The target is an Ig-like domain-containing protein from FCB group bacteria, annotated as cytochrome c-type biogenesis protein H. Its site is a sheet bearing hydrophobic and basic side chains, bordered by loops rich in glycine, proline and methionine.

Target sequence: MSPSAEQASAETAPDEAGAISGTIRLSPEFKTRVPGNAYLYLIARERADGGPPYALKRVPLPQFPYSFTMGQADVGQMFGDGIVMAEIPEMYLIARIDQDGMAMAQPGDLEGTCLQNPIAGGARNLEIVINRAY

Starting design, a 74-residue minibinder: QKYGELVFEAVLQIPAKSAKEALKKAIKILEKEIKKAYGSVKELYKKYEVSIWILKDSKDPKAFFAYIEIREKQ

Modelled complex:
């Protein structure tokens, strides 16, 4: 009897061909400064300095180092009809610890950029060190 | 190079049934915070470009993300 791998937890099965994956680390100087109710955001975007995000994932603040995956399920709705993550030739990945605040010059927000940027869909063994505060 | 200097950047998770609803909520939240910080949104919109992108939250079918940029106008 084949086990029915019910896709009960989500949308379609994760797309492994285009998924990007790697490890996020938190610089030691920030270990005691992260708010307990923060979130980790992964943002893969069009340009190094911003621009439309291709994909975005939010997780409750994990312990670091954190192994991550971003796949087709994380691609934005405005791009989902014609955007296949495996076919993206260049994107810029960052990680941010944020409390969903909107305050200008918000202190305590932390960020790191992927060392391998720019990356293509399917990139693996990516490294991000969260090492900058705002 | 063709874009103005980034002045502000934020990501929010917004409970919403649709991307359209999420966008409306994101605009409300943004305007509330700007009014609180600067007293008025009118002059800010005249001098700055606000971009908001809405993405589905893959882990919460009842929520969306709003990615917000405020840049100086070119």
């Amino acid at each position: 009897m084949s086990p029915s791998a019910e896709q009960a937890s989500a949308e379609t099965a994760p797309d492994e061909a285009g998924a990007i994956s790697g490890t996020i680390r938190l610089s030691p100087e920030f270990k005691t400064r992260v708010p307990g109710n923060a979130y980790l955001y992964l943002i893969a975007r069009e340009r190094a300095d911003g621009g439309p995000p291709y994909a975005l994932k939010r997780v409750p603040l994990p312990q670091f180092p954190y192994s991550f995956t971003m796949g087709q399920a994380d691609v934005g709705q405005m791009f989902g009809d014609g955007i296949v993550m495996a076919e993206i030739p260049e994107m810029y990945l960052i990680a941010r610890i944020d409390q969903d605040g909107m305050a200008m010059a918000q202190p305590g927000d932390l960020e790191g950029t992927c060392l391998q940027n720019p990356i293509a869909g399917g990139a693996r063994n990516l490294e991000i060190v969260i090492n900058r505060a705002y | 190079q063709k874009y103005g200097e980034l002045v502000f950047e934020a990501v929010l998770q917004i409970p919403a049934k649709s991307a359209k609803e999420a966008l409306k909520k994101a605009i409300k939240i943004l305007e509330k915070e700007i009014k609180k910080a600067y007293g008025s949104v009118k002059e800010l919109y005249k001098k700055y470009e606000v971009s908001i992108w809405i993405l589905k939250d893959s882990k919460d079918p009842k929520a969306f993300f709003a990615y917000i940029e405020i840049r100086e106008k070119q």

All structures and binding effects here are computed, not measured. Each candidate mutates the working design, the best binder so far, and its mutations are kept only where stated.

## Candidate 1

Q: Does leucine 6 to lysine enhance binding?

A: Yes, it is predicted to. On the binder's first strand, leucine only grazes target Asp49. Lysine hydrogen-bonds to that residue's backbone, which may outweigh repulsion from target Arg45. The mutation is kept.

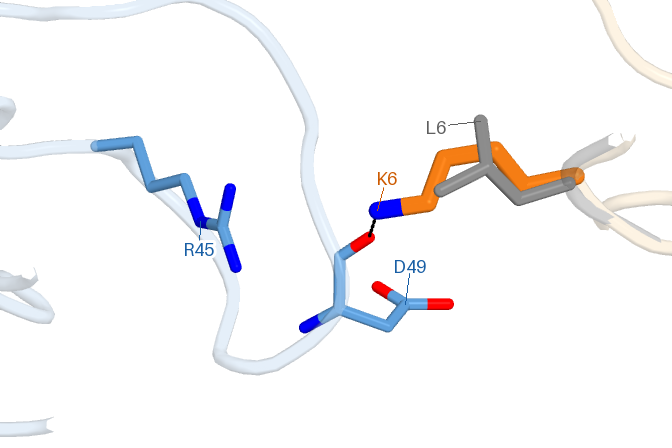
Leucine 6 (gray) to lysine (orange), with target Arg45 and Asp49 (blue). Throughout, dashed lines are the polar contacts of just the one model drawn; the description keeps to bonds found in a majority of the models.

## Candidate 2

Q: Does lysine 59 to phenylalanine outperform the working design?

A: No, they are expected to perform alike. This binder loop position trades a like charge near target Lys57 for packing against it, while binder Phe65 loses target Tyr41.

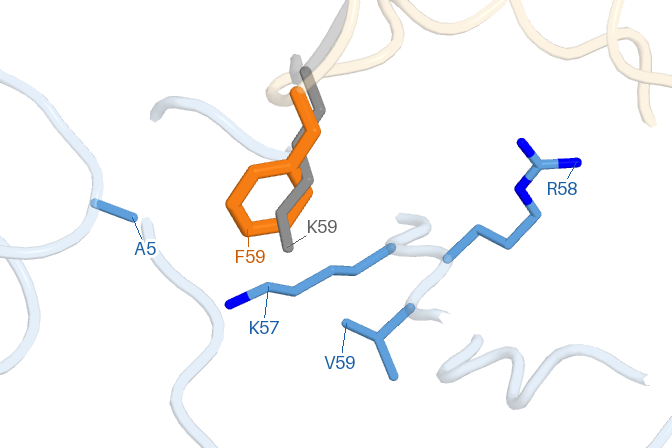
Lysine 59 to phenylalanine, with target Lys57 and Arg58.

## Candidate 3

Q: Would glutamate 49 to lysine plus tryptophan 53 to tyrosine hurt the binder's grip?

A: Yes, predicted binding weakens. Both lie on the second strand. Position 49 has no lasting target contact before or after, and either ring at 53 rests on target Gly51, Pro52 and Pro53. The contacts leave the loss unexplained.

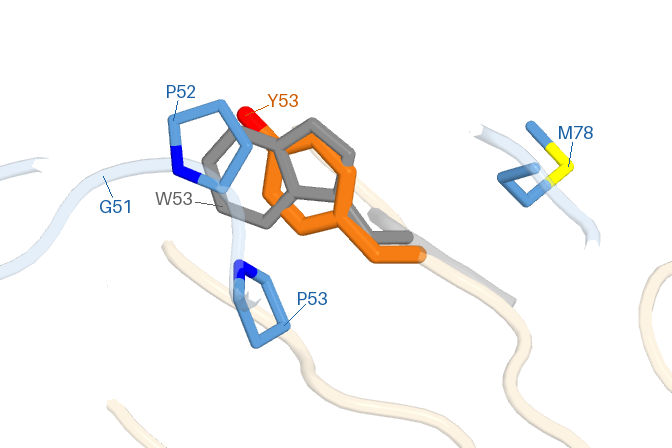
Tryptophan 53 to tyrosine, with target Gly51, Pro52 and Pro53.

## Candidate 4

Q: How does glutamine 13 to tyrosine rate as a modification?

A: Neutral, by prediction. This first-strand position still lies against target Arg58 but loses its hydrogen bond there, suggesting that bond is dispensable. Elsewhere, binder Trp53 gains target Met78, and binder Val11 loses target Leu56.

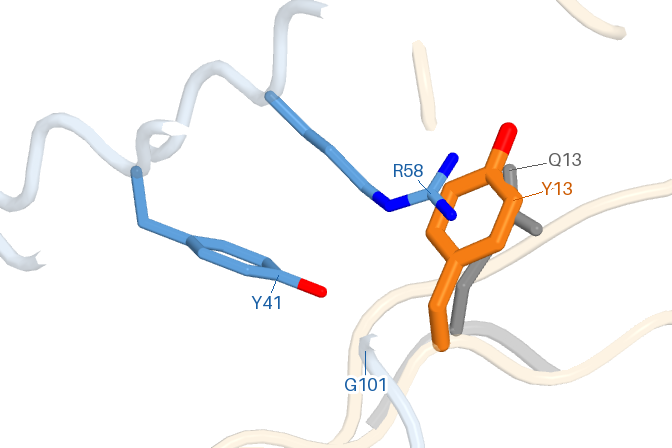
Glutamine 13 to tyrosine, with target Tyr41 and Arg58.

## Candidate 5

Q: Is leucine 55 to alanine a neutral change?

A: No, it is predicted to be highly detrimental. From the second strand, leucine nestles against target Pro53, Ala55 and Gly76. Alanine only skims the surface, probably leaving a hydrophobic patch unfilled.

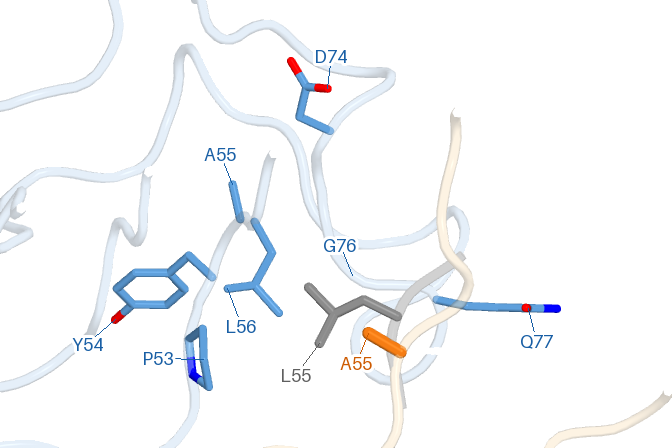
Leucine 55 to alanine, with target Pro53, Ala55 and Gly76.

## Candidate 6

Q: Would tyrosine 67 to phenylalanine make binding weaker or stronger?

A: Weaker, as modelled. The third-strand ring still covers target Ile43 and Pro53, but without its hydroxyl it cannot hydrogen-bond to target Arg45, the likely cause.

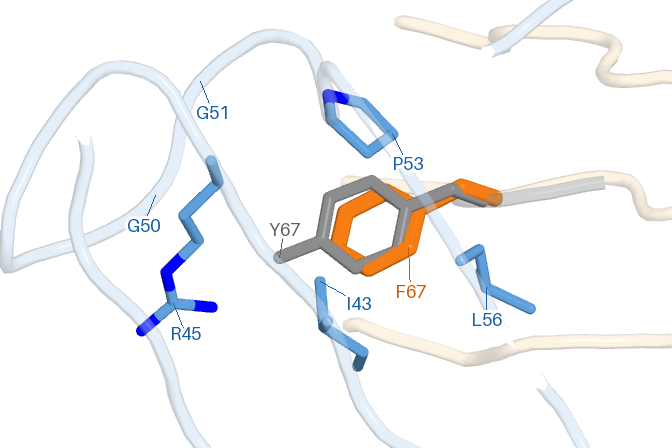
Tyrosine 67 to phenylalanine, with target Ile43, Arg45 and Pro53.

## Candidate 7

Q: Does glutamate 33 to threonine enhance binding?

A: No, computed binding is about the same. This helix position shifts from target Met102 to Met104, and binder Ile54 picks up target Met78. One methionine contact may substitute for the other.

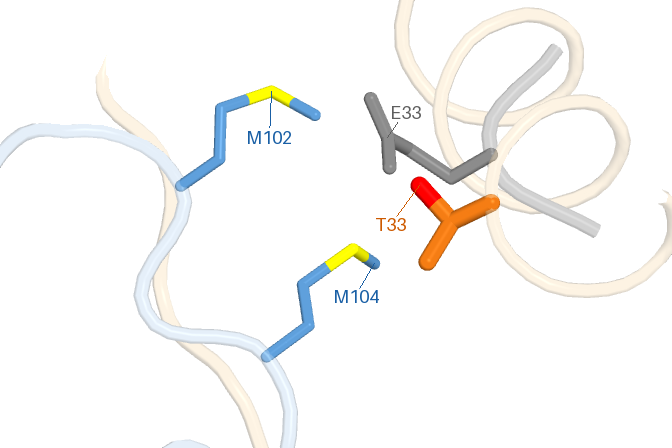
Glutamate 33 to threonine, with target Met102 and Met104.

## Candidate 8

Q: Does glutamate 9 to glutamine plus glutamate 69 to alanine outperform the working design?

A: No, it is predicted to fall far short. On the binder's first strand, Glu9 forms salt bridges with target Arg45 and Arg96; on its third, Glu69 hydrogen-bonds to the backbone of target Gly51. Without both carboxylates the binder cannot be placed reliably, and neither mutation can be singled out.

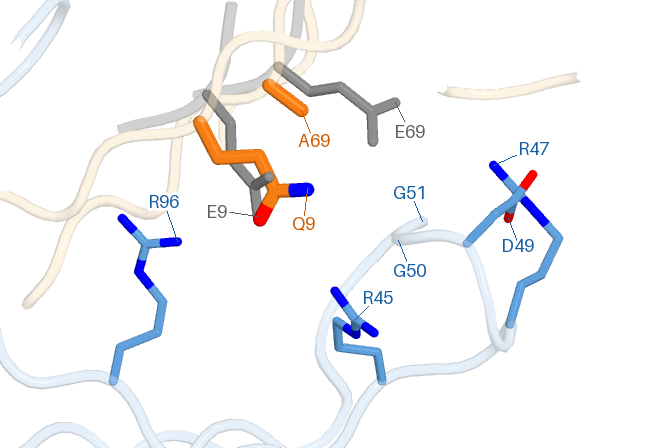
Glutamate 9 to glutamine and glutamate 69 to alanine, with target Arg45, Gly51 and Arg96.

## Candidate 9

Q: Would glutamate 9 to glycine plus glutamate 69 to serine hurt the binder's grip?

A: Yes, severely, by prediction. The same carboxylates disappear, and glycine may also loosen the strand. The bound arrangement is again uncertain, as is each mutation's share of the loss.

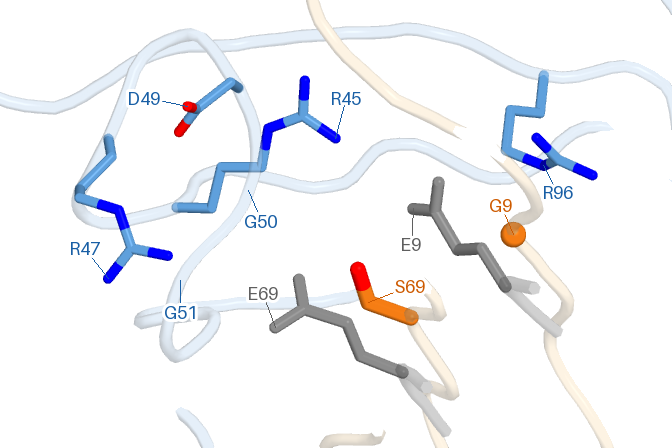
Glutamate 9 to glycine and glutamate 69 to serine, with target Arg45, Gly51 and Arg96.

## Candidate 10

Q: How does tyrosine 67 to tryptophan rate?

A: Very harmful, as computed. Tryptophan keeps target Ile43 and Pro53 and reaches Leu56, but forfeits the Arg45 hydrogen bond. Binder Val11 also loses target Leu56, so crowding may compound the damage.

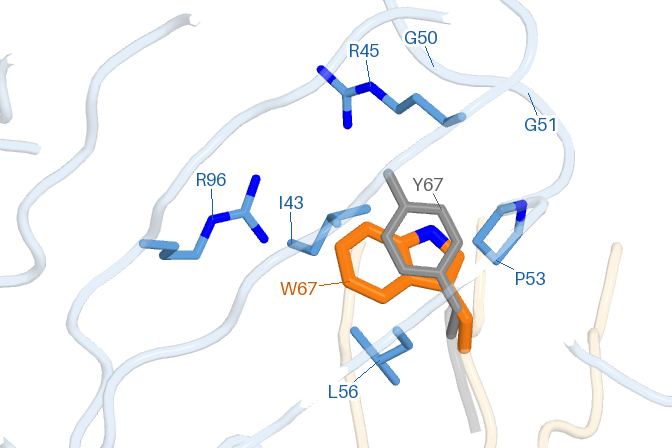
Tyrosine 67 to tryptophan, with target Ile43, Arg45, Pro53 and Leu56.

## Candidate 11

Q: Is lysine 59 to glutamate a neutral change?

A: Yes, it is expected to be. A salt bridge with target Lys57 replaces the like-charge pairing, and binder Glu33 gains target Met104. Positive, aromatic and negative side chains all fare alike here, perhaps because water screens this loop's interactions.

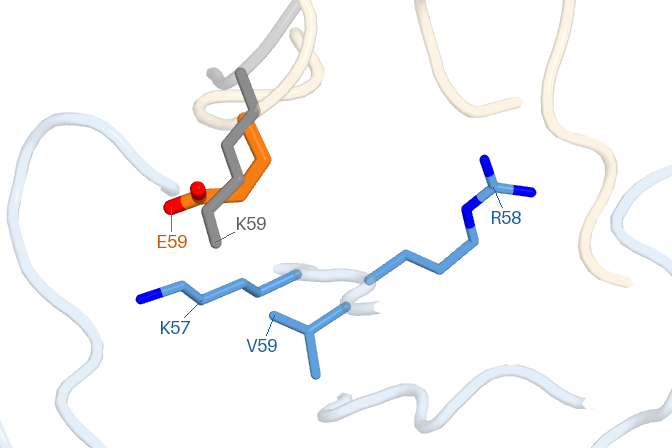
Lysine 59 to glutamate, with target Lys57.

## Candidate 12

Q: Would tryptophan 53 to tyrosine plus phenylalanine 65 to leucine make binding weaker or stronger?

A: Stronger, by prediction. Binder Tyr53 keeps the target's glycine-proline loop and adds Met78. On the third strand, binder Leu65 holds target Leu56 and Arg58 while exchanging Tyr41 for Lys57. The smaller side chains may fit better, although binder Leu55 loses target Pro53. Tyrosine also appeared in the weaker candidate 3, but neither mutation is tested alone. Both are kept.

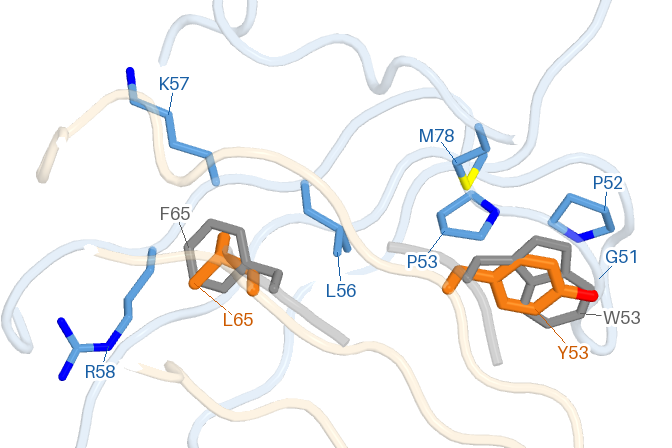
Tryptophan 53 to tyrosine and phenylalanine 65 to leucine, with target Pro53, Leu56, Lys57 and Met78.

## Candidate 13

Q: Does glutamate 69 to lysine enhance binding?

A: No, predicted binding drops sharply, and no dependable bound structure emerges. Lysine's side chain cannot accept a hydrogen bond from the backbone of target Gly51, and nearby target Arg47 may repel it.

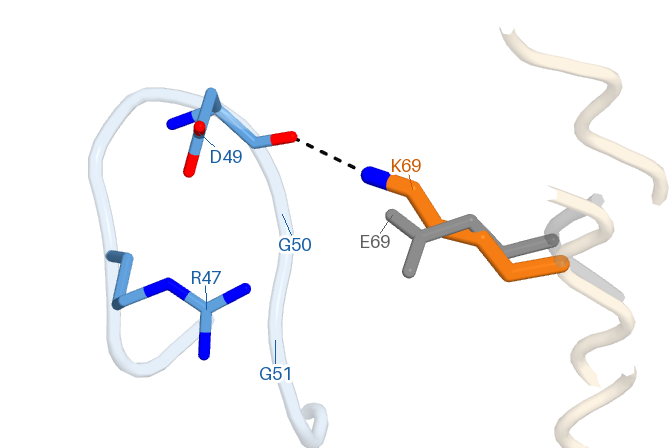
Glutamate 69 to lysine, with target Arg47 and Gly51.

## Candidate 14

Q: Does glutamate 9 to proline plus valine 11 to alanine outperform the working design?

A: Yes, by a wide predicted margin. Position 9 gives up its salt bridges but escapes the like charge of target Glu111, and proline lies against target Arg96, hydrogen-bonding to it through the binder's backbone. Binder Ala11 keeps target Tyr41 and bonds through its own backbone to target Asp98.

Along this first strand, binder Phe8, Ala10 and Leu12 gain target Tyr134, Met104 and Gly101, respectively. Binder Phe8 leaves target Met102, and binder Lys6 leaves target Arg45 and Asp49. The compact pair may let the strand settle closer, making the salt bridges unnecessary. Both mutations are kept.

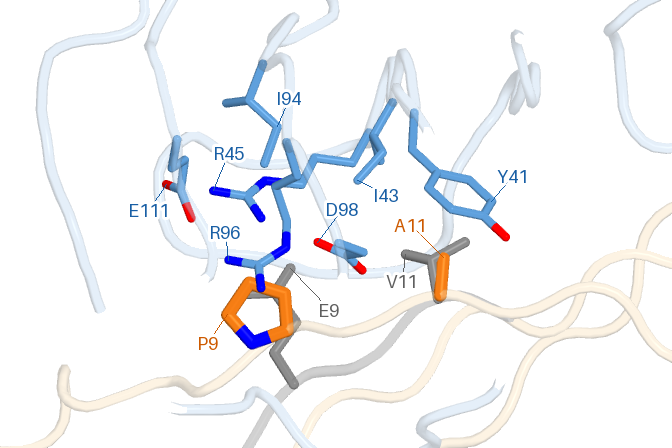
Glutamate 9 to proline and valine 11 to alanine, with target Tyr41, Arg96 and Asp98.

## Candidate 15

Q: Would glutamate 5 to glutamine plus glutamate 33 to arginine hurt the binder's grip?

A: Yes, modelled binding weakens. Loop position 5 loses only a faint touch on target Asp49. Binder Glu33 now hydrogen-bonds to the backbone of target Ala103 and Met104; arginine bonds to that of Asp100 and Gly101 instead, and binder Leu12 loses target Met102. This rearrangement may be responsible, though the mutations are not separated.

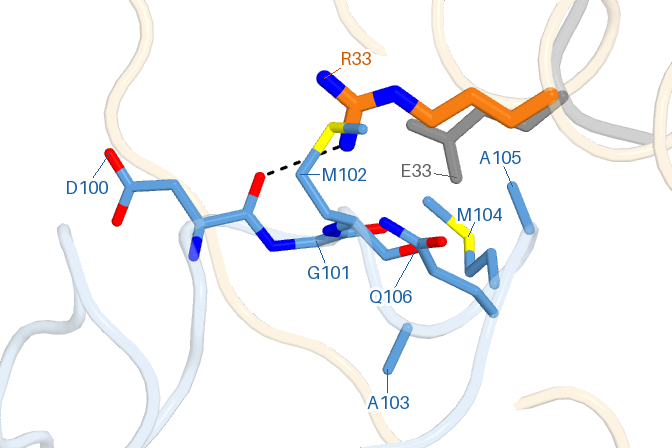
Glutamate 33 to arginine, with target Asp100 through Met104.

## Candidate 16

Q: How does isoleucine 29 to histidine plus leucine 65 to tyrosine rate?

A: Very harmful, by prediction. On the helix, isoleucine only brushes target Gly101 and Ala103, whereas histidine bonds to the former's backbone and leans on the latter. Tyrosine exchanges target Lys57 for Tyr41. Meanwhile, binder Gln13 loses its backbone hydrogen bond to target Tyr41, and binder Leu55 and Ser58 switch partners. Together, the two rings may nudge the binder out of position.

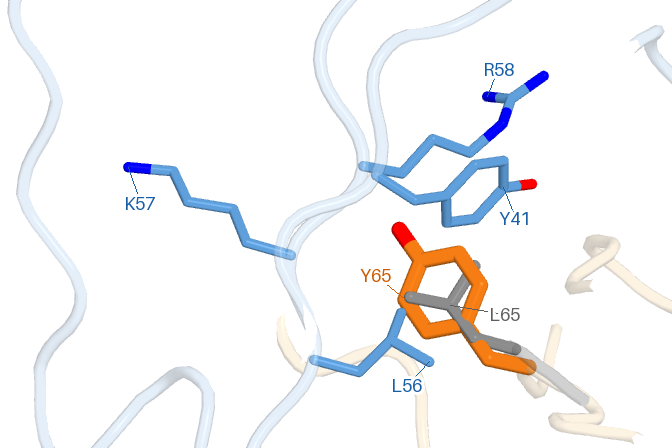
Leucine 65 to tyrosine, with target Tyr41, Leu56 and Arg58.

## Candidate 17

Q: Is isoleucine 29 to phenylalanine plus isoleucine 54 to serine a neutral change?

A: No, computed binding is far worse. Phenylalanine finds no stable target contact, and second-strand position 54 merely grazes target Met78 either way. Binder Leu12 and Glu33 both lose target Met102, and the leucine also loses target Ala103. Disturbed packing within the binder could explain these indirect losses.

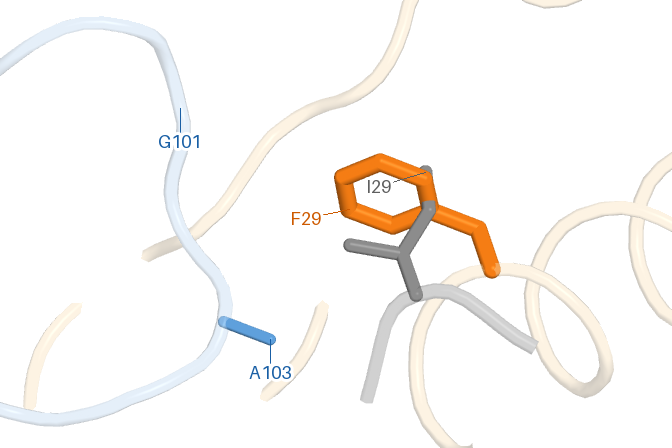
Isoleucine 29 to phenylalanine, with target Gly101 and Ala103.

## What the target wants

Candidate 14 is the overall best, predicted to bind far better than the starting design. It carries leucine 6 to lysine, glutamate 9 to proline, valine 11 to alanine, tryptophan 53 to tyrosine and phenylalanine 65 to leucine, and its interface is modelled with confidence.

Final sequence: QKYGEKVFPAALQIPAKSAKEALKKAIKILEKEIKKAYGSVKELYKKYEVSIYILKDSKDPKAFLAYIEIREKQ

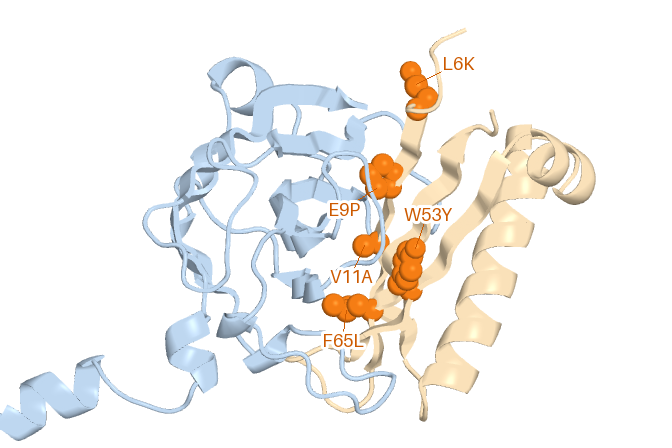
The final complex, with the target pale blue, the binder pale orange and mutated side chains as orange spheres.

The predictions favor a compact first strand, with binder Pro9 and Ala11 together offering backbone hydrogen bonds to target Arg96 and Asp98. Against the target's hydrophobic surface, they favor leucine's bulk at binder position 55, Tyr53 paired with Leu65, and Tyr67, whose hydroxyl reaches target Arg45. Facing the target's loop backbones, they favor glutamate at binder position 69 and, less certainly, 33, where threonine was tolerated earlier.

They discourage alanine at 55, phenylalanine or tryptophan at 67, and lysine at 69. Arginine at 33 and rings at 29 are also suspect, though tried only alongside other mutations. The side chains tried at 13 and 59 make little predicted difference, even when they add a salt bridge.